# Substitutions in a nanobody designed against a DsrE family protein

The target was a bacterial DsrE family protein: MAEELKLLIHVAQKERWDIATKNALNFLKTAKEGETLKVVLIANGDSVTRCTKCDRALFDNLKQLVLDGGKVFLCENSLRNFEIPKSRLPEVFDTVPAAIRALVDYQRDGWIYVRP

The starting nanobody, numbered sequentially along its chain: QVQLVESGGGLVQAGGSLRLSCAASGFTFSNNNMGWYRQAPGKEREFVAAIFARGGSTYYADSVKGRFTISRDNAKNTVYLQMNSLKPEDTAVYYCAVNKFNPSNPRDFGIYWGQGTQVTVSS

This is the structural model for those sequences.
Amino acid sequence: MAEELKLLIHVAQKERWDIATKNALNFLKTAKEGETLKVVLIANGDSVTRCTKCDRALFDNLKQLVLDGGKVFLCENSLRNFEIPKSRLPEVFDTVPAAIRALVDYQRDGWIYVRP
Amino acid sequence: QVQLVESGGGLVQAGGSLRLSCAASGFTFSNNNMGWYRQAPGKEREFVAAIFARGGSTYYADSVKGRFTISRDNAKNTVYLQMNSLKPEDTAVYYCAVNKFNPSNPRDFGIYWGQGTQVTVSS
């Protein structure tokens, strides 16, 4: 039976995007035979303010992460607090209504929490 | 239950064209990124093209840029791959894929694959 490894990375500060994204990419490269690896980034707080003007290196890494099967969610409450409309977000981002609730829901489903 | 059914593969001479289709069901098609991957005999599966749900942006592997075009029709729940100027090295089984997510259900998350369609390019 294949083993599923599920990584949940919390991005709470805008300065942590680069290492969080690289951690996710590196994790996906560690698959052993018979393993299925999944990774989700959930971002809240001021981390969402970097998402409308990602530098190229961050955007390219996020694009690669999504192409490799990862998902990147931004907190809608945080976006509203910073007055960022969903229409201004690059396509690599999706949203969840409330990041804290999503963090609970994922952890209850066996995702392992990491905050880089 | 995600279902992805590829069609349109076949034998074609080098320089020719093929259009692959992938009919999708079992998930909200318009909310999910779609992609094409391929696997040649003895090689690992490799990325070919992707189309994002939001904005419709497309991305391609360097080996196919300018020759292949991915598109989607949300009304028909179908993603396409137009392959022009085909080369023998494009010979592979082509897989449709969805990078599925459901914000209400963490268990419903990941990449799902079709069964594949064979493309053979003869010289």

Every structure and outcome here reflects a computed view of the interface, not a laboratory measurement.

## 1. F52N and F101Q

The first candidate replaced two nanobody phenylalanines with polar amides. F52 in CDR2 had rested against target V66, E91 and V92, and F101 in CDR3 against target K71, F73 and D94.

Predicted binding was sharply reduced, and no reliable complex emerged. Losing aromatic packing was a likely cause, although the two substitutions could not be judged separately.

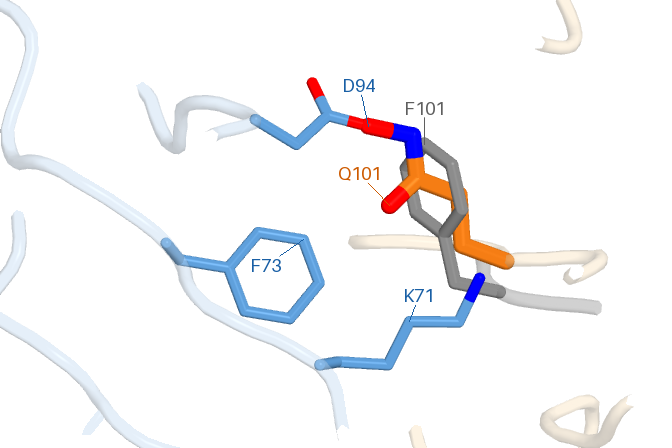
Nanobody F101Q, with the old side chain in gray, the new one in orange, and target K71, F73 and D94 in blue. Here and below, any dashes link polar atoms that lie close in one sampled model; a bond that most other predictions lack is treated as absent in the text.

## 2. F52I and N99Y

F52 became isoleucine, while N99 in CDR3 became tyrosine. The asparagine had hydrogen-bonded to the target backbone at V66 and G70, touched G69 and K71, and bonded to K71 through its own backbone.

The pair was expected to reduce affinity. The nanobody's placement was uncertain, so the missing ring at 52, crowding at 99, or both could have been responsible.

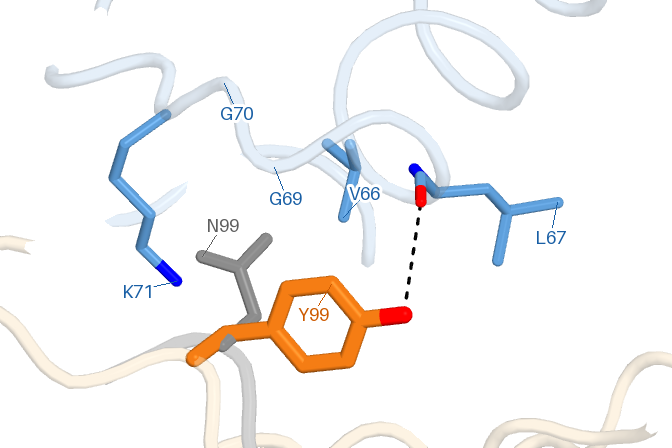
N99Y beside target V66, L67, G69, G70 and K71.

## 3. N99D

This substitution kept the shape of N99 but turned the amide that bonded to the target backbone into a carboxylate.

Predicted binding was essentially unchanged, leaving the starting design as the running best. D99 formed a salt bridge with target K71, which may have offset the lost hydrogen bonds.

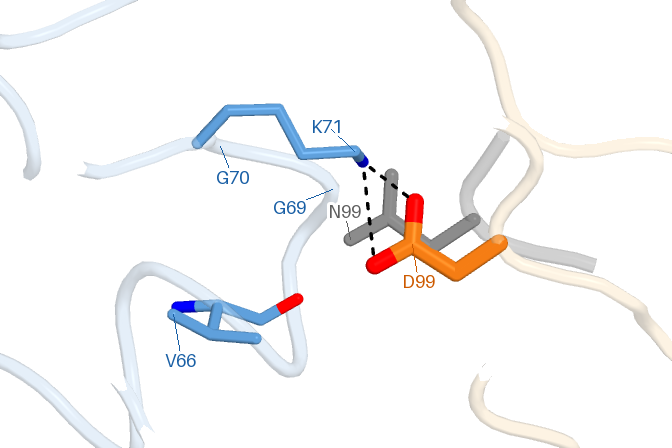
N99D with target V66, G69, G70 and K71.

## 4. P106N

Asparagine replaced P106 in CDR3, which had lain against target helix residues D105, Y106 and D109.

Expected affinity stayed about level, and the substitution was not kept. N106 touched target F73 and Y106, with a backbone hydrogen bond to the latter. Gains and losses seemed to cancel: nanobody R107 also reached target Y106, but N99 and F101 lost packing against target K71 and D94, respectively.

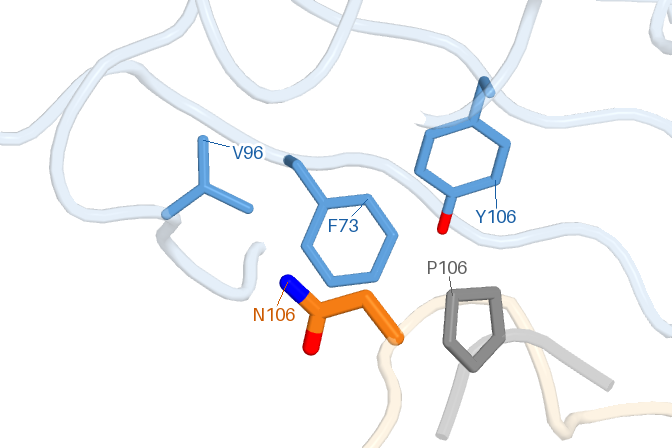
P106N near target F73, V96 and Y106, with the old nanobody overlaid on the new pose.

## 5. F52T

Only F52 changed, its ring over target V66, E91 and V92 giving way to threonine.

This was expected to reduce affinity greatly, and it yielded no dependable pose. A short, partly polar side chain probably could not cover the two valines as the ring had.

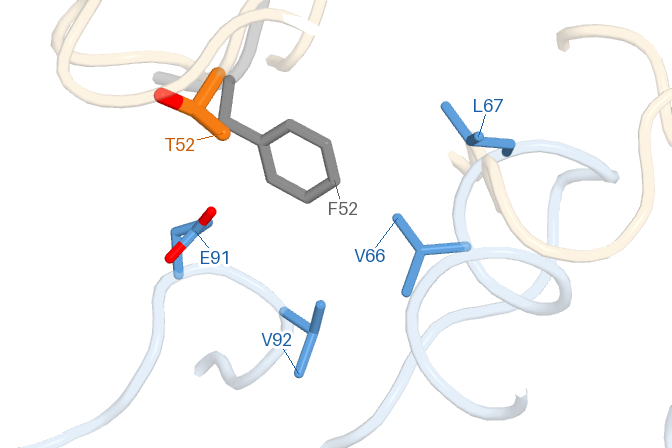
F52T near target V66, L67, E91 and V92, with the variant overlaid on the earlier design's pose.

## 6. R54K, F109I and G110L

R54 in CDR2 had hydrogen-bonded to the target backbone at L89, P90 and F93. In CDR3, F109 had contacted target V40, K71 and W111 and bonded through its backbone to K38, which nanobody G110 only grazed.

Predicted binding was much reduced, with no trustworthy structure to inspect. Lysine cannot reproduce arginine's spread of hydrogen bonds, and replacing glycine restricts a loop, but any of the three changes could have mattered.

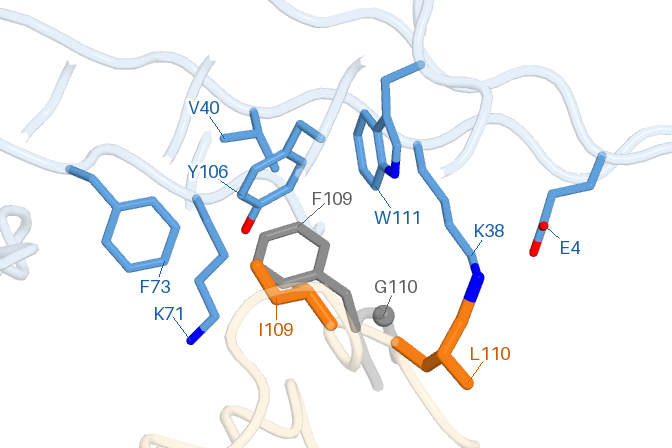
F109I and G110L among target K38, V40, K71, F73, Y106 and W111.

## 7. N99E, F109Y and I111M

This candidate put a longer, acidic side chain at N99, beside target K71, and added a hydroxyl to F109, beside V40 and W111. Methionine replaced I111 in CDR3, which had touched target G69.

Together they were expected to reduce affinity. The modelled arrangement was too uncertain for its contacts to explain why.

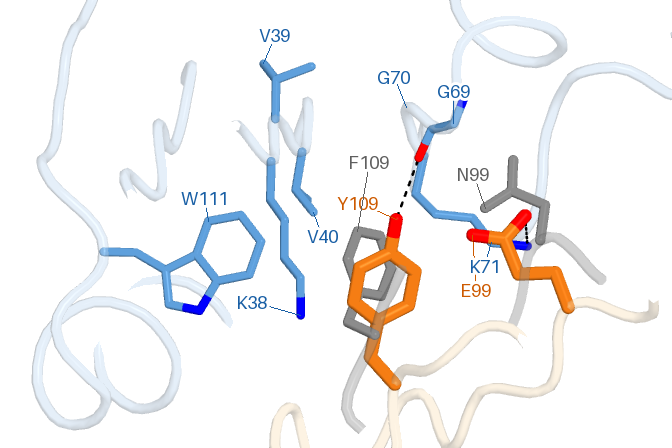
F109Y and N99E with target K38, V40, G69, G70, K71 and W111.

## 8. P106Y and R107L

Two neighbors facing the target helix changed together. P106 had touched target D105, Y106 and D109, while R107 had formed a salt bridge with D109.

Predicted binding was improved, and this candidate became the running best. The new tyrosine nestled among target F73, V96, A102, D105 and Y106, hydrogen-bonding to D105 and, through its backbone, to target Y106. L107 lay against target Y106 and D109. Broader packing apparently outweighed the lost salt bridge, though this comparison did not separate the two substitutions.

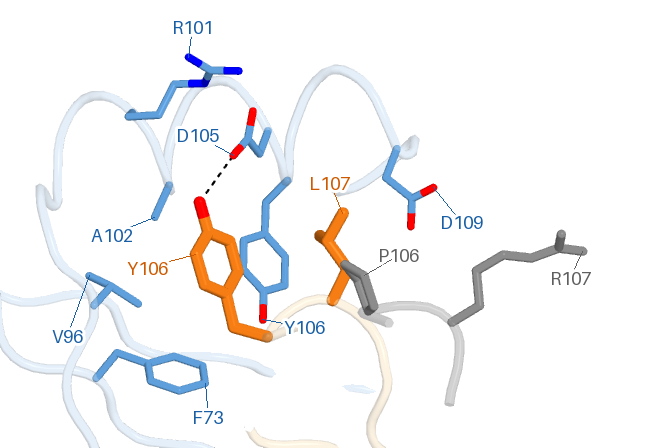
P106Y and R107L against target F73, V96, A102, D105, Y106 and D109, with the old nanobody overlaid on the new pose.

## 9. F101T and Y106L

Two CDR3 rings gave way to smaller side chains: F101, which had touched target K71 and F73, and the newly installed Y106, which had reached A102 and D105.

The result was reduced predicted binding. T101 retained only target K71, while L106 lost target A102 and D105, including the hydrogen bond. Both replacements probably covered too little surface.

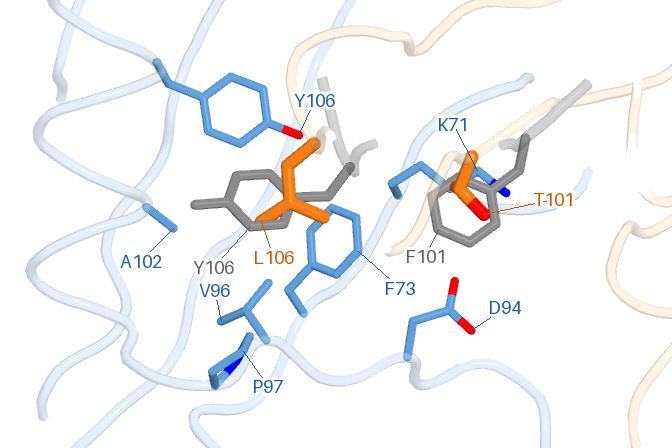
Y106L and F101T near target K71, F73, D94, V96, A102 and Y106.

## 10. N33R and N99Q

N33 in CDR1 had only brushed target V66. In the running best, N99 had bonded to the backbone of that valine and touched target G69.

Lengthening both side chains was expected to reduce affinity. Q99 kept the hydrogen bond but lost G69, and R33 met V66 while bringing its positive charge near target K71. That repulsion may have contributed, as may the loss of the bond between nanobody Y59 and target E91.

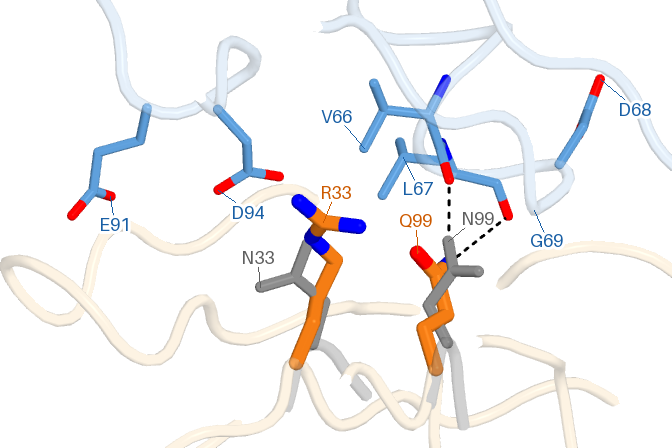
N99Q and N33R with target V66, L67, G69, E91 and D94.

## 11. F52I

Isoleucine returned at position 52, this time alone, replacing a ring that now spanned target V66, L67, E91 and V92.

Predicted binding was severely reduced. I52 made no lasting contact with the target. Hydrophobic character alone seemed insufficient, suggesting that this patch needed the reach and flat face of phenylalanine.

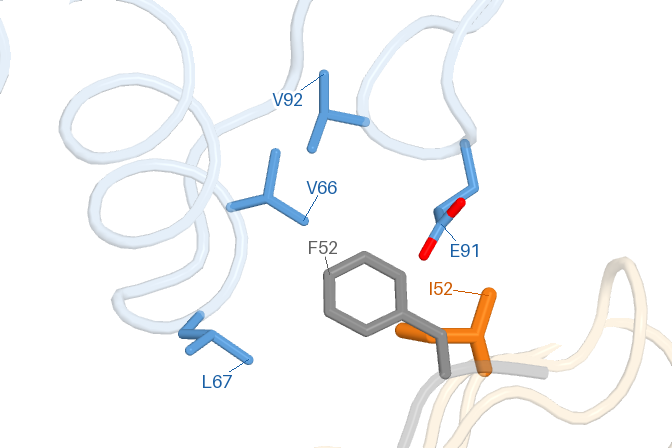
F52I beside target V66, L67, E91 and V92.

## 12. Y59A and Y106V

Y59 in CDR2 had leaned on target K63 and hydrogen-bonded to E91. It became alanine, while valine replaced nanobody Y106, the partner of target A102 and D105.

This candidate was expected to reduce affinity. A59 scarcely reached the target, and V106 kept target F73, V96 and Y106 but lost A102 and D105. New contacts from nanobody F52 and T58 to target K63 apparently did not compensate.

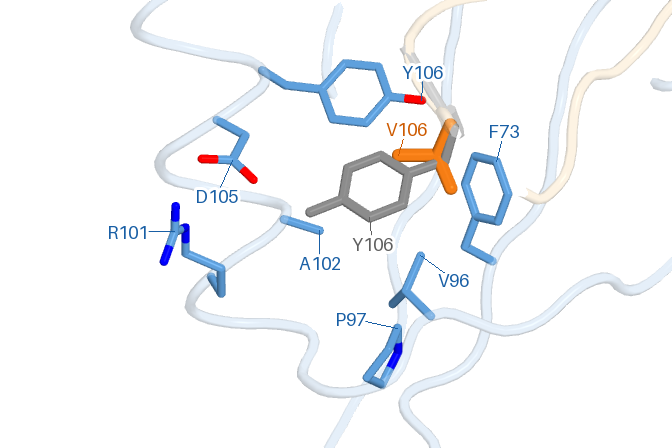
Y106V among target F73, V96, A102, D105 and Y106.

## 13. Y59T, F101Y and Y106V

The same two tyrosines, bonded to target E91 and D105, were replaced again. F101, beside target K71 and F73, also gained a hydroxyl.

Predicted binding was reduced. Y101 touched target F73 and D94 and bonded to the backbone of T95, while T59 met target L67. These gains probably fell short of repaying the lost tyrosine contacts.

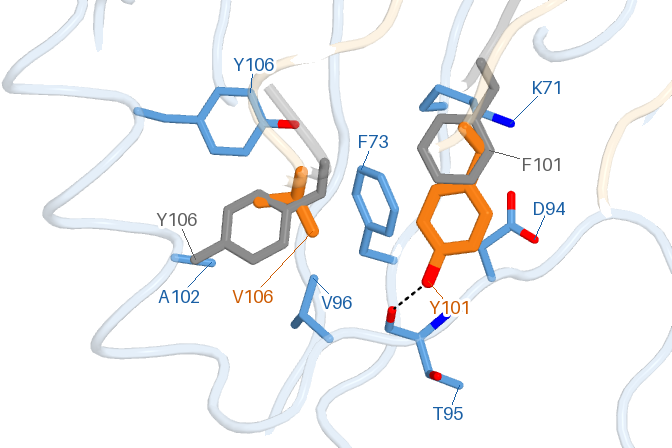
Y106V and F101Y with target F73, D94, T95, V96, A102 and Y106.

## 14. Y106Q

Nanobody Y106, which had stretched from target F73 and V96 to the helix, was changed on its own to glutamine.

The substitution was expected to reduce affinity. Q106 kept the backbone hydrogen bond to target Y106 but packed only against V96. This isolated the tyrosine's contribution and suggested that a flexible polar group could not stand in for its broad ring.

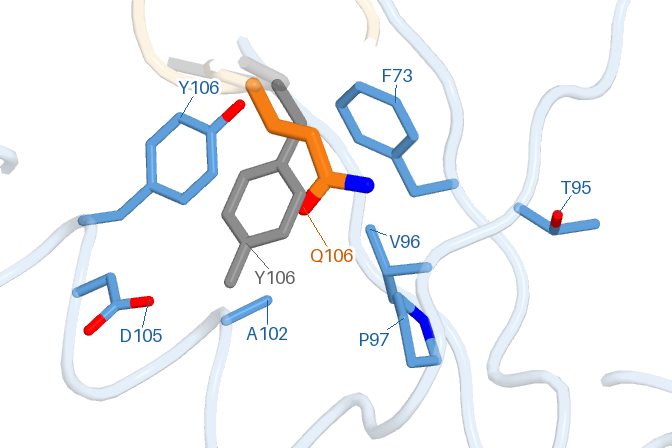
Y106Q near target F73, V96, A102, D105 and Y106.

## 15. F52L and Y59F

Leucine replaced F52 over target V66, L67, E91 and V92, and nanobody Y59 shed the hydroxyl that had bonded to E91.

Predicted binding was reduced relative to the running best. L52 touched only E91, while the new phenylalanine lay against target K63 and L67 without the hydrogen bond. Either loss could have accounted for the decline.

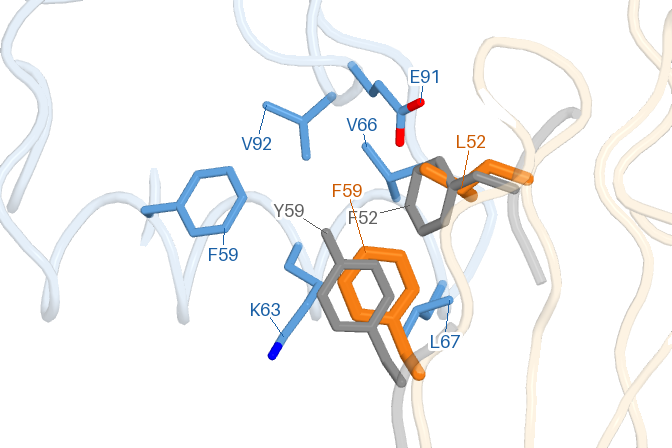
F52L and Y59F beside target K63, V66, L67, E91 and V92.

## 16. N99K, Y106K and I111L

Lysines replaced N99, which had bonded to the backbone of target V66, and nanobody Y106, which had bonded to target D105. I111, against target G69, became leucine.

A large reduction in affinity was expected, and the nanobody could not be placed reliably. Repulsion between K99 and target K71 was a plausible cause, as was losing the ring at 106.

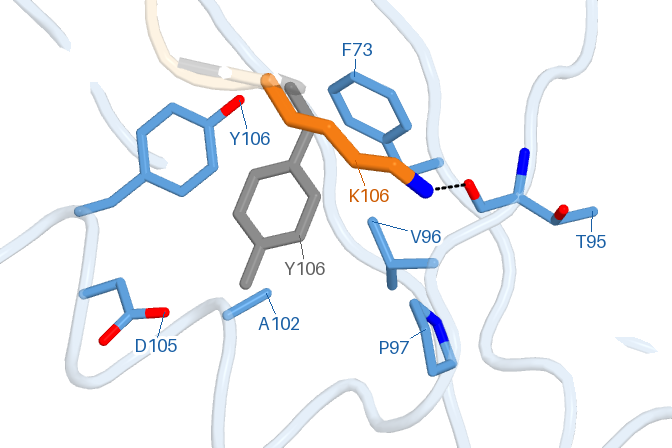
Y106K with target F73, V96, A102, D105 and Y106.

## 17. F52H and S57K

Histidine replaced F52 on the patch around target V66 and V92. Lysine replaced S57 in CDR2, which had hydrogen-bonded to target E91.

Predicted binding was greatly reduced, and no credible pose remained. A smaller, more polar ring may have suited the patch poorly, although the lysine's effect could not be separated out.

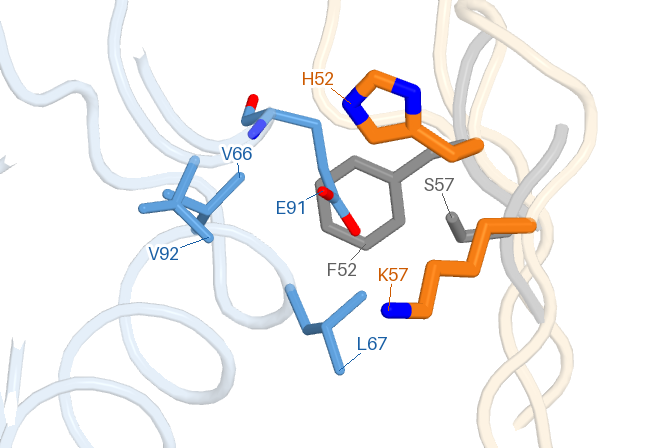
F52H and S57K near target V66, L67, E91 and V92, with the variant overlaid on the earlier design's pose.

## 18. F109L

Leucine replaced F109, which had contacted target V40, K71, Y106 and W111 and bonded through its backbone to K38.

This substitution was expected to enhance affinity and joined the running best. L109 preserved the backbone bond and settled against target F73, Y106 and W111. Nanobody F101 regained target D94, while nanobody Y106 lost target F73. Leucine may have fitted this hydrophobic surface more comfortably, though the contacts gave no decisive reason.

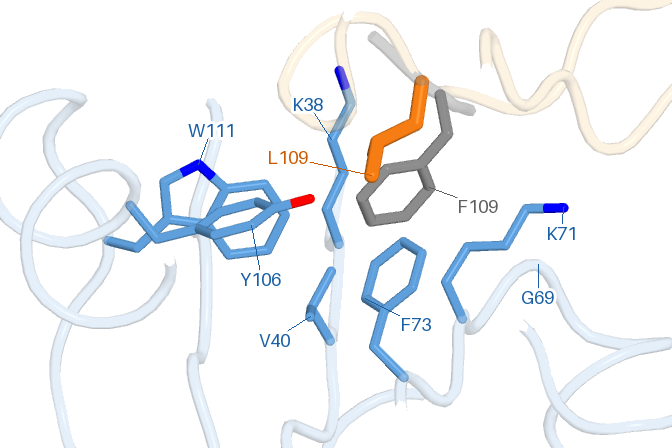
F109L among target K38, V40, K71, F73, Y106 and W111.

## 19. K100Y, F101W and I111M

Three CDR3 residues changed. F101 had rested on target K71, F73 and D94, whereas K100 and I111 had only skimmed target K71 and G69, respectively.

Predicted binding was improved, and all three were kept. W101 had the same partners as before, Y100 made no persistent contact, and M111 merely grazed target L67 and G69. A larger ring at 101 or less positive charge near K71 might have helped, but the contacts did not establish the cause.

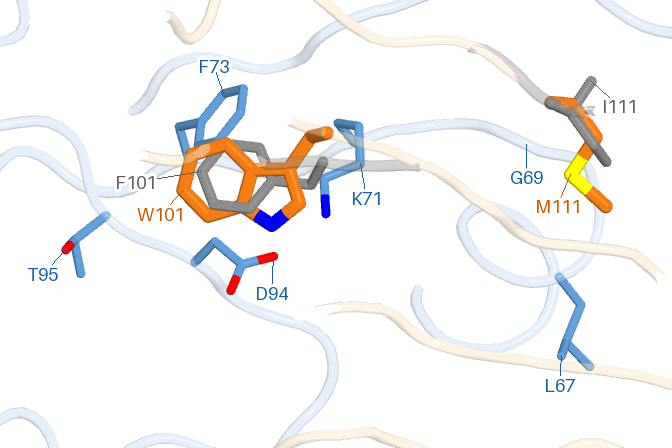
F101W and I111M with target L67, G69, K71, F73 and D94.

## The resulting design

The overall best carried K100Y, F101W, P106Y, R107L, F109L and I111M, all in CDR3. Its predicted binding was greatly improved over the start, and its interface was modelled with confidence.

Final sequence: QVQLVESGGGLVQAGGSLRLSCAASGFTFSNNNMGWYRQAPGKEREFVAAIFARGGSTYYADSVKGRFTISRDNAKNTVYLQMNSLKPEDTAVYYCAVNYWNPSNYLDLGMYWGQGTQVTVSS

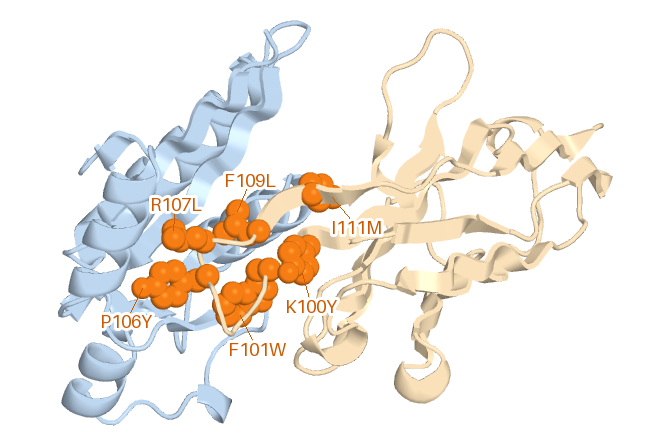
The final complex, with the target in pale blue, the nanobody in pale orange and the substituted side chains as orange spheres.

## What the predictions favored

In CDR2, the predictions favored the original residues, most clearly phenylalanine at 52 over target V66, L67 and V92. Around it, R54 bonded to the target's loop backbone, and S57 and Y59 to target E91, although these three were changed only in combinations. Framework Y37 and F47 contacted target L67 and were never varied.

In CDR3, the predictions favored tyrosine at 106 for broad packing and a hydrogen bond to target D105, and leucine at 109 against target V40, Y106 and W111. Leucine at 107 and tryptophan at 101 also carried the interface, but their support came from combined substitutions. Position 99 accepted a short asparagine or aspartate, and longer side chains appeared there only in combinations with reduced predicted binding.

The clearest changes to avoid were small or branched replacements for F52 and loss of the ring from nanobody Y106. More tentatively, the predictions also argued against shrinking position 101, giving up hydrogen bonds to target E91, and placing positive charge beside target K71.